The binder covers a stretch of strands and neighbouring loops on a DUF2185 domain-containing protein from Burkholderia, where hydrophobic side chains lie among polar and charged ones. It is a nanobody, with three variable loops (CDR1, CDR2 and CDR3) on a supporting framework. Every structure and every effect on binding described here is predicted by computation, not measured.

Target sequence: MATREWPFPDPQNVAVIADKRILQGQDWIAYVSHDRDDGMWQFHANRTEPLNENDASVVSLKNVTDIDSTVFALSNLPVGWHAWRSSRNSEWKTAENKDC

Starting nanobody: QVQLVESGGGVVQPGRSLRLSCAASGSTFSISATGWYRQAPGKQRELVASIMTSDGDTNYADSVKGRFTISRDNSKNTMYLQMNSLKPEDTAVYYCYALQLRESTGRRLKYPMYWGQGTQVTVSS

The two are predicted to dock like this:
């Protein structure tokens, strides 16, 4: 079966910030930001509390896409935008992140 | 303010080893993560390795797993990258970085980021 071509403009090995729950397979990706300042991506689990330093790791973008290929739908999400959804199987909603 | 200074780069033959150092100074007590990026000519910077200060959790690019090891000496505010079995494709400028990961009022971490000046690693025969 053909593998999916890499659709992000970012290299596969670019550093991203991700919630440890996602990386450990204990939660799903509920919120994504593509940060205005430097193009950093952040991948957040479905938390009701703010993420803090002990909840996050710095990994490659490829690591995240290997865990959850639904993020490929966000490969064209512009710098300064963010995305959210209500479940793992829901379509992403996107908007410009005015808090960025 | 945090200042980062890399050292240990050089020119080596394939299969050889180098150890990079990153010395941190200034307001270093609140660094949450440190690590290494590299940038080859004409390419974007890419993550090589990261280490979390709180629990020592490490992550590596697939292309360096098993060959590179990141470590940290908290008593010297120095981070290291041991690079073994070097290949021509490891040729790049290597940058150390530091992050302070802090909560924000939204669903986004704040991350003041500090970079070193870089050290050249060249692997050629």
């Amino acid at each position: 079966m053909a593998t999916r071509e890499w659709p992000f403009p970012d290299p596969q090995n670019v550093a991203v910030i991700a919630d440890k729950r996602i990386l450990q397979g204990q939660d799903w990706i509920a919120y994504v930001s593509h940060d205005r300042d430097d193009g950093m991506w952040q991948f957040h689990a479905n938390r009701t509390e703010p993420l803090n330093e002990n909840d996050a790791s710095v990994v490659s973008l490829k690591n995240v896409t290997d865990i959850d290929s639904t993020v490929f739908a966000l490969s064209n999400l512009p710098v300064g935008w963010h995305a959210w959804r209500s479940s793992r199987n829901s379509e992403w909603k996107t908007a410009e992140n005015k808090d960025c | 303010q945090v200042q980062l200074v890399e050292s240990g780069g050089g020119v080596v033959q394939p299969g050889r080893s180098l150890r990079l150092s990153c010395a941190a100074s200034g307001s270093t007590f609140s660094i949450s993560a440190t690590g290494w990026y590299r940038q080859a000519p004409g390419k974007q910077r890419e993550l090589v390795a990261s280490i979390m200060t709180s629990d020592g959790d490490t992550n590596y690019a697939d292309s360096v797993k098993g060959r590179f090891t990141i470590s940290r000496d908290n008593s010297k505010n120095t981070m290291y990258l041991q690079m073994n079995s070097l290949k021509p494709e490891d040729t790049a400028v290597y940058y150390c970085y530091a992050l302070q990961l802090r909560e924000s009022t939204g669903r986004r971490l704040k991350y003041p980021m500090y970079w070193g000046q870089g050290t050249q690693v060249t692997v050629s025969s």

Numbering runs sequentially along each chain, with no antibody scheme. All changes are to the binder, and each design is compared with the working design, the best so far.

What happens when R107->L and Y111->L are made together in CDR3? The design scores far below the starting nanobody. R107 lay against target Y31, while Y111 packed on target I17, D35, D38 and M40 and hydrogen-bonded to both aspartates. Leucine cannot make those bonds, but the model finds no reliable placement for this binder, and the loss cannot be divided between the changes.

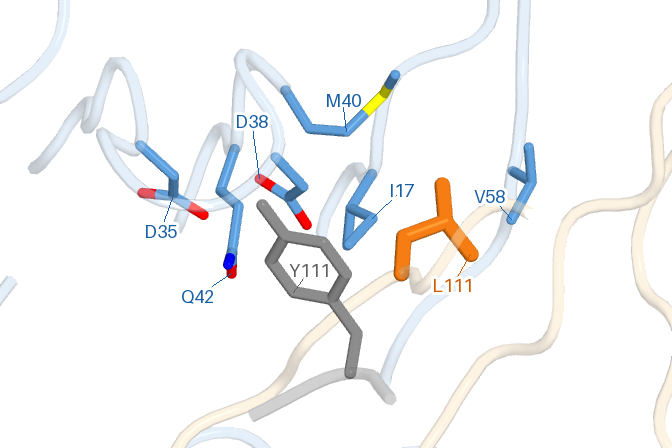
Y111->L near target I17, D35, D38 and M40, with the old side chain gray, the new one orange and target residues blue. Here and below, any dashes link polar atoms that lie close in one sampled model; the discussion ignores those that don't recur across predictions.

How does Y111->L fare alone? It scores below the working design, and its placement is uncertain. Tyrosine offers a ring to target I17 and M40 and a hydroxyl to target D35 and D38. Leucine keeps only the hydrophobic character, which seems too little for this mixed patch.

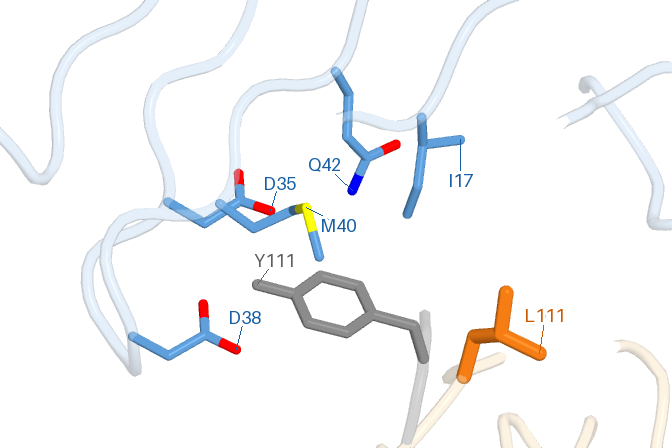
Y111->L laid onto the earlier design's pose, with target I17, D35, D38 and M40.

What does L101->I do in CDR3? The result scores below the working design. L101 packed against target I17, E53 and A56, whereas isoleucine keeps only E53, although binder Y111 picks up target Q42. The two side chains are equal in size, so branching closer to the backbone probably makes the poorer fit.

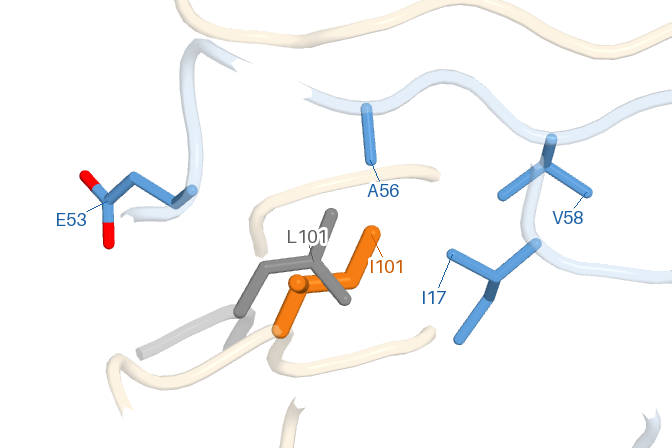
L101->I among target I17, E53, A56 and V58.

What comes of pairing S54->D in CDR2 with Y111->D in CDR3? This design scores far below the working design and has no dependable docked position. S54 only grazed target N54. Aspartate at 111 gives up the ring and would bring negative charge toward target D35 and D38, so repulsion is plausible, though the pair leaves the cause open.

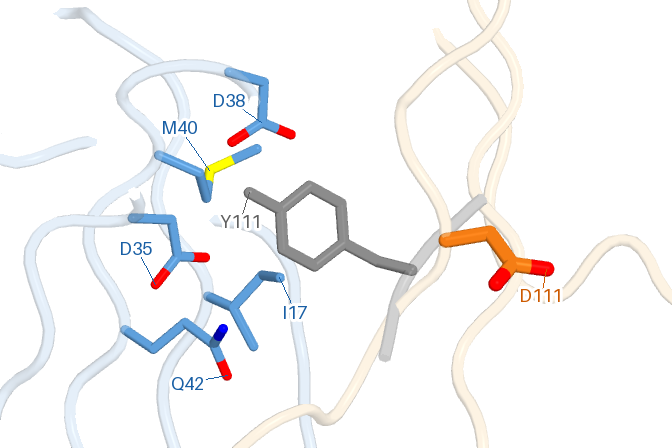
Y111->D beside target I17, D35, D38 and M40.

How does the binder respond to Y111->T? It scores far below the working design, with no trustworthy pose. Threonine has a hydroxyl, as tyrosine does, but holds it close to the backbone. It is probably too short to reach target D35 and D38 or to cover target I17 and M40.

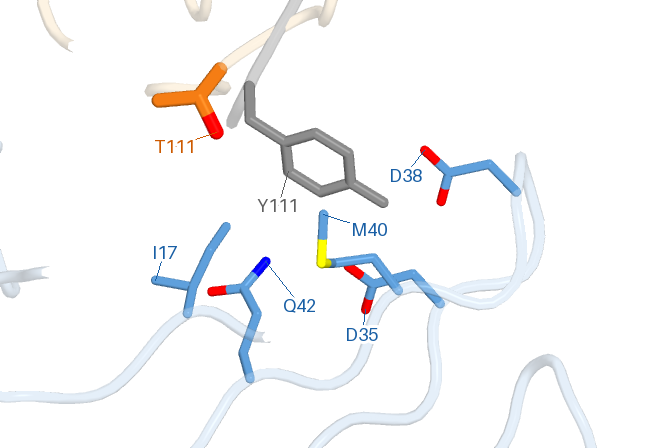
Y111->T laid onto the earlier design's pose, near target I17, D35, D38 and M40.

What about N59->E in CDR2 with L101->H in CDR3? Together they score far below the working design. N59 hydrogen-bonded to the backbone of target V58, and L101 packed on target I17, E53 and A56. Glutamate lacks asparagine's hydrogen-bond donor and histidine is more polar than leucine, but the binder cannot be placed with confidence, so either could be responsible.

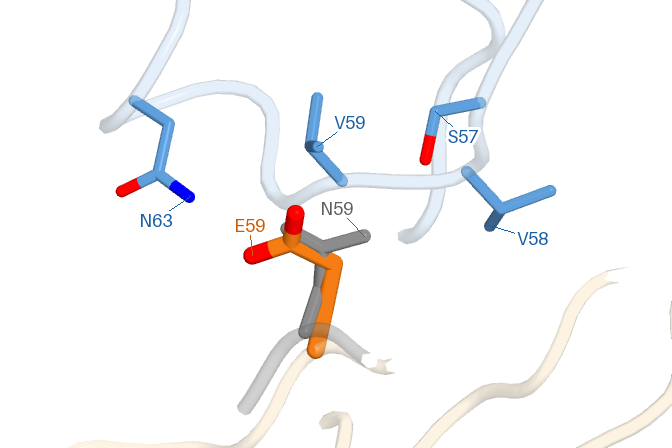
N59->E near target S57, V58, V59 and N63.

Where does E103->D in CDR3 leave the design? It scores far below the working design. E103 rested against target N52, and aspartate keeps the charge on a side chain one carbon shorter. Reach or loop shape may matter here, but without a reliable pose the size of the drop is unexplained.

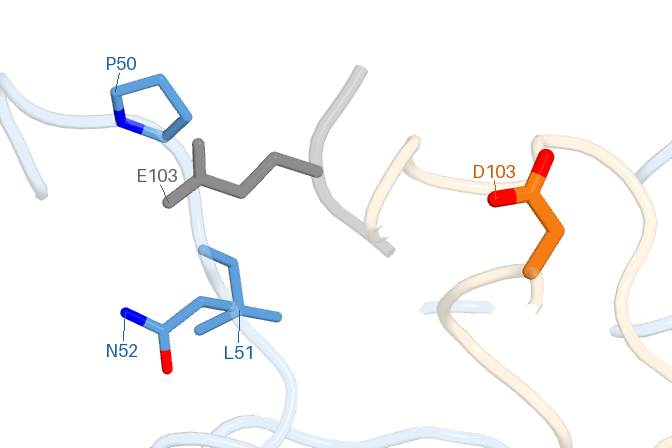
E103->D laid onto the earlier design's pose, beside target P50, L51 and N52.

What is the effect of F29->S in CDR1? This one scores above the starting nanobody and becomes the working design. Neither residue makes lasting contact with the target, but binder A33 now packs on target V58. Removing the bulky ring may let CDR1 settle differently, which would be an indirect benefit.

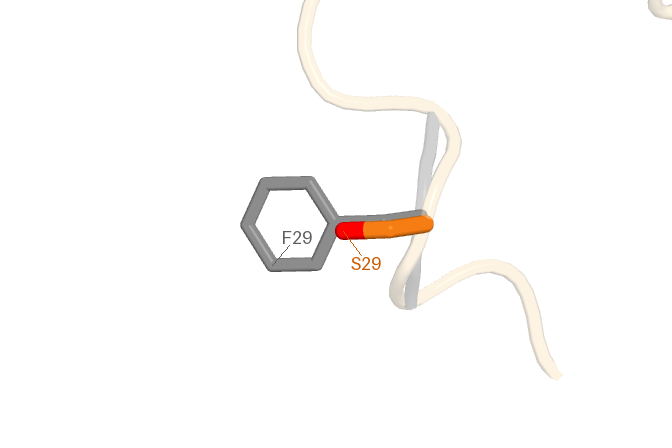
F29->S, with the old binder laid onto the new pose and no target residue close enough to draw.

How do T28->I in CDR1 and P112->K in CDR3 fare together? They score above the working design, and both are carried forward. Neither position holds a steady target contact before or after. Elsewhere, binder S32 gains a hydrogen bond to target E53, and binder L47 and S50 pack on target V59 and V58 respectively. Binder A33 leaves target V58, and binder L101 leaves target I17 and A56. The loops may have readjusted, but neither change can take the credit alone.

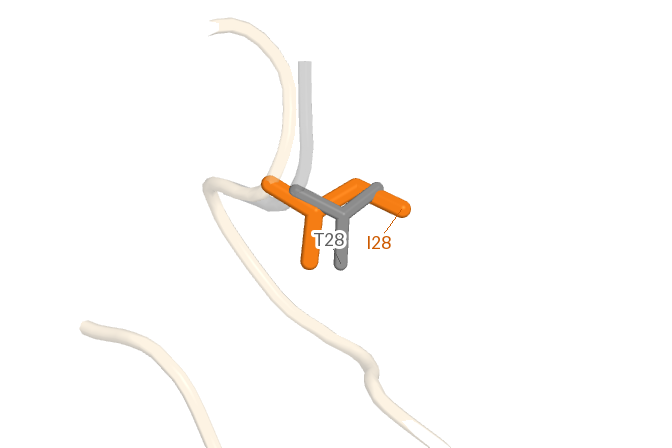
T28->I, with the old binder laid onto the new pose and no target residue within drawing range.

What follows from S54->D in CDR2 plus S104->E in CDR3? The design scores far below the working design. S54 trades its hydrogen bond to target N54 for packing there and a salt bridge with target K20, but binder D55 loses its own bridge to that lysine. E104 gives up serine's hydrogen bond to the backbone of target L51, and the binder shifts. The new bridge seems merely to replace an existing one.

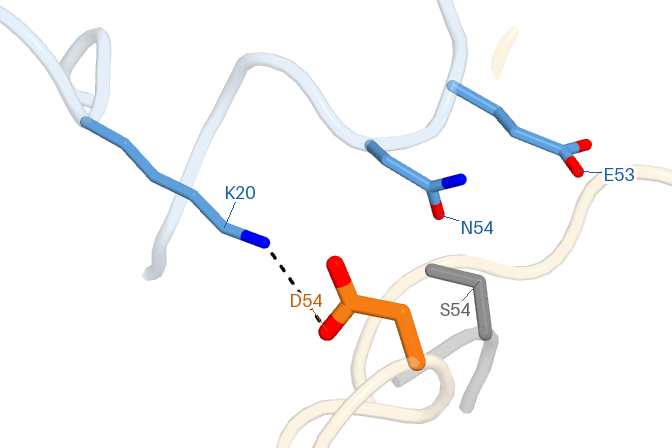
S54->D with target K20, E53 and N54.

How do D55->Q and D57->F play out in CDR2? The pair scores far below the working design. D55 formed a salt bridge with target K20 and D57 a hydrogen bond with target S57, while their replacements only brush those partners. Framework residues E46 and L47 also lose their hydrogen bonds to target N13. Taking two acids away from this polar patch probably costs more than a ring can repay.

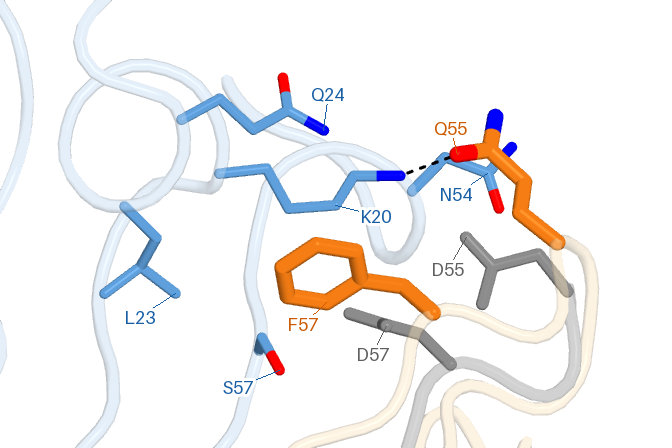
D57->F and D55->Q near target K20, N54 and S57.

What happens with R107->V and M113->I, both in CDR3? This design scores far below the working design. The short valine loses arginine's packing on target Y31, while I113 packs on target D38 where methionine only skimmed target M40. The binder moves, and its L47 loses both a backbone hydrogen bond to target N13 and packing on target A15. These losses plausibly outweigh the new contact.

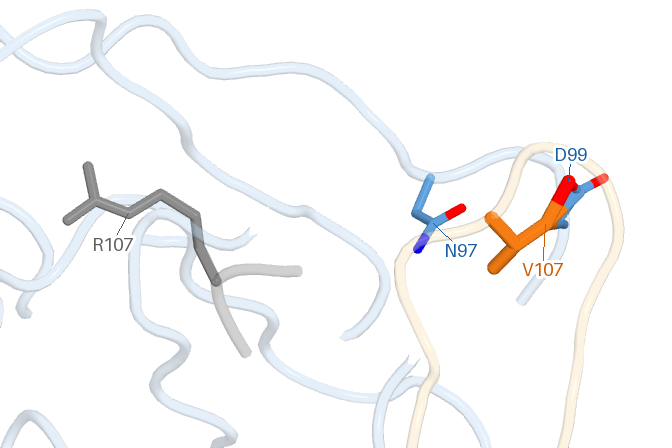
R107->V, with the old binder laid onto the new pose, near target N97 and D99.

What do D55->E in CDR2 and Y97->W at the base of CDR3 bring? The result scores above the working design and takes its place. E55 preserves the salt bridge with target K20, and W97 packs on target V58, which tyrosine hardly reached. A broader ring against a hydrophobic side chain is a reasonable explanation, though the longer acid may contribute too.

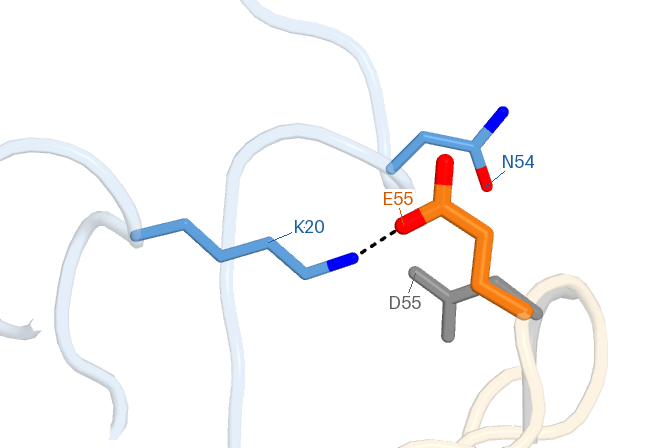
D55->E beside target K20 and N54.

How does the design take S30->Y in CDR1 with N59->L in CDR2? It scores far below the working design. Position 30 only grazes target E53 with either residue. N59 by now packed on target V59 and hydrogen-bonded to target N63, whereas leucine makes only glancing contact with target V58 and V59. The binder shifts and loses hydrogen bonds to target N13, A15 and V58. The amide at 59 may help hold it in register.

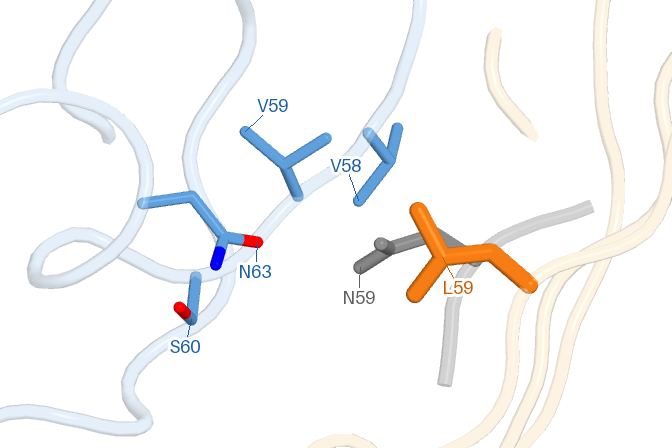
N59->L among target V58, V59, S60 and N63.

What does L109->I do in CDR3? It scores far below the working design. L109 made a backbone hydrogen bond to target Q42 and packed on target L51 and N52. Isoleucine packs on target H44 and L51 but lacks the hydrogen bond, and neighbouring binder R108 loses its salt bridge with target D35. Branching next to the backbone probably disturbs this stretch of the loop.

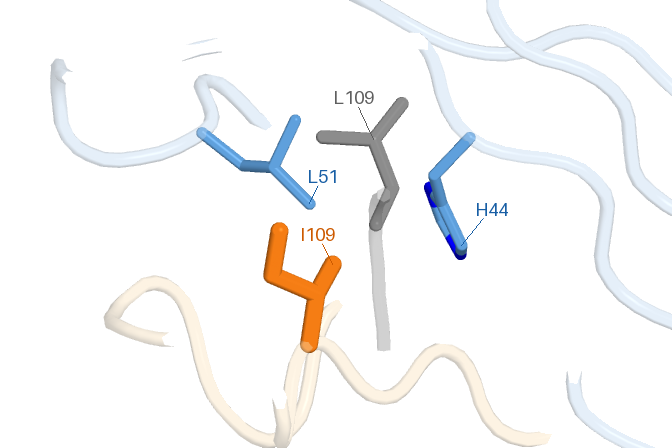
L109->I, with the old binder laid onto the new pose, beside target H44 and L51.

What about S50->F in CDR2 alongside R107->I in CDR3? The combination scores far below the working design. F50 packs on target V58 and V59 but loses serine's hydrogen bond to the V58 backbone, while I107 still lies against target Y31, as arginine did. Binder L47 and N59 lose their packing on target V59, and binder E46 its hydrogen bond to target N13. The ring may crowd its neighbours, though losing arginine's charge could also matter.

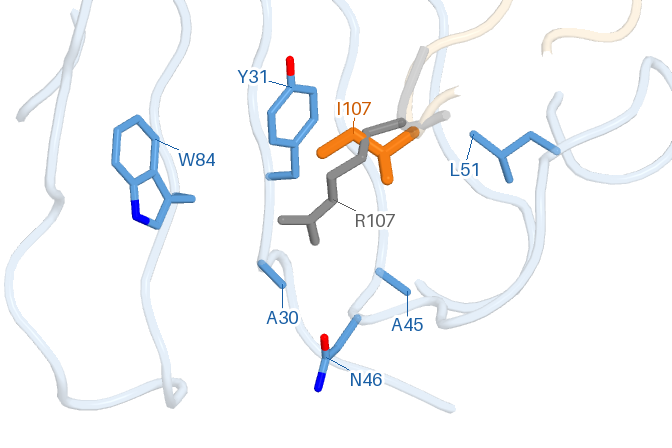
R107->I with target Y31 and nearby A30, A45, N46, L51 and W84.

Where does L99->F in CDR3 lead? The design scores below the working design. Leucine was only lightly in touch with target I17 and V58, and phenylalanine packs on target M40 and V58. Binder D62 gains a salt bridge with target K62, while binder S50 loses its packing on target V58. Crowding is possible, but the contacts do not clearly explain the drop.

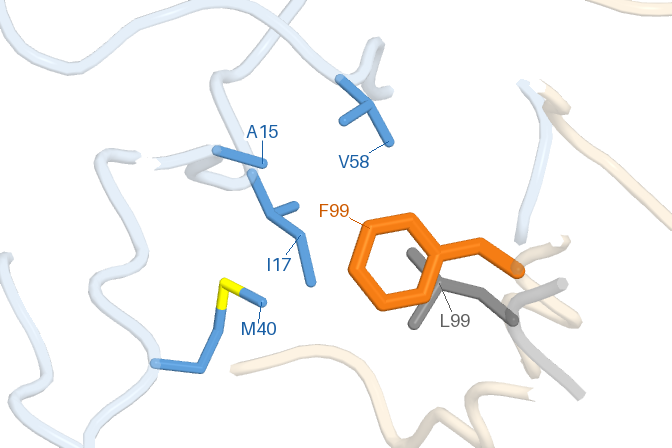
L99->F among target A15, I17, M40 and V58.

How do A33->S in CDR1 and E55->Y in CDR2 fare? They score far below the working design. Position 33 stays at the fringe of target V58, while Y55 loses the salt bridge with target K20 and finds no steady partner. The binder shifts, with its S50 leaving target V58 and its M52 leaving target S57. The missing charge is the likelier cause, though it is not tested alone.

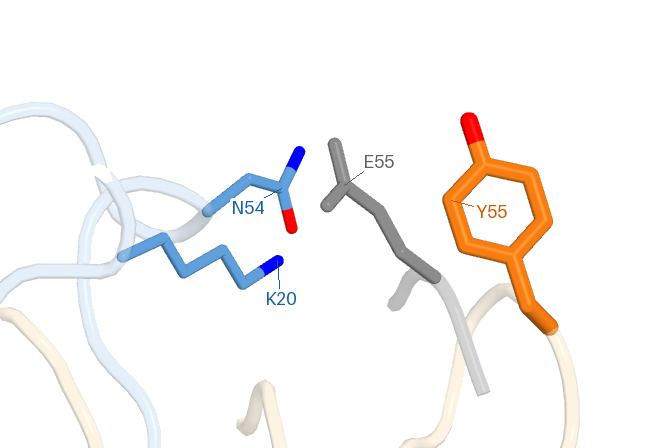
E55->Y near target K20 and N54.

The best design overall carries T28->I, F29->S, D55->E, Y97->W and P112->K. It scores far above the starting nanobody, and its interface is predicted with confidence.

Final nanobody: QVQLVESGGGVVQPGRSLRLSCAASGSISSISATGWYRQAPGKQRELVASIMTSEGDTNYADSVKGRFTISRDNSKNTMYLQMNSLKPEDTAVYYCWALQLRESTGRRLKYKMYWGQGTQVTVSS

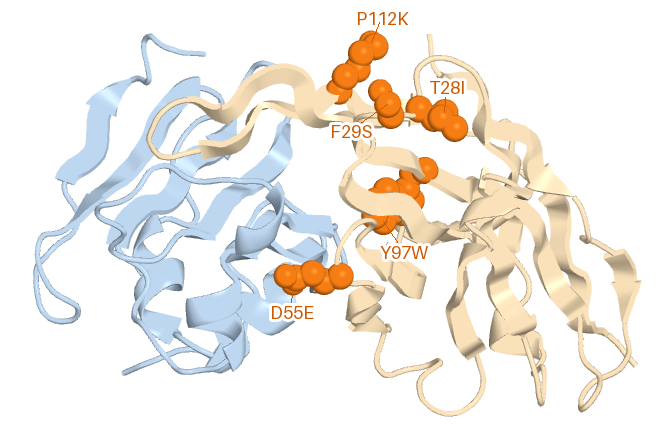
The final complex, with the target pale blue, the binder pale orange and side chains that differ from the start as orange spheres.

For this target, the predictions favor a binder that covers hydrophobic residues while keeping the hydrogen bonds around them. Framework Y37, E46 and L47 hold target N13 and A15. Around target V58 and V59, the favored arrangement is a small hydrogen-bonding serine at binder 50, an asparagine at 59 that also reaches target N63, and a broad ring at 97. Target K20 is best met by acids, here binder E55 and D57.

In CDR3, single changes support leucine over isoleucine at 101 and 109, leucine over phenylalanine at 99, and glutamate over aspartate at 103. Tyrosine is preferred at 111, although in the final model it retains only its packing on target I17. Binder R108 and K110 supply positive charge to target D35 and D99, and binder R107 lies against target Y31.

The predictions disfavor shrinking Y111 or adding bulk at the expense of existing contacts. With less certainty, since those changes came in pairs, they also argue against a neutral residue at 55, aspartate at 54, and replacing S50, N59 or R107. Positions with no steady target contact, such as 28, 29 and 112, deserve exploring, as changes there accompany gains in predicted binding.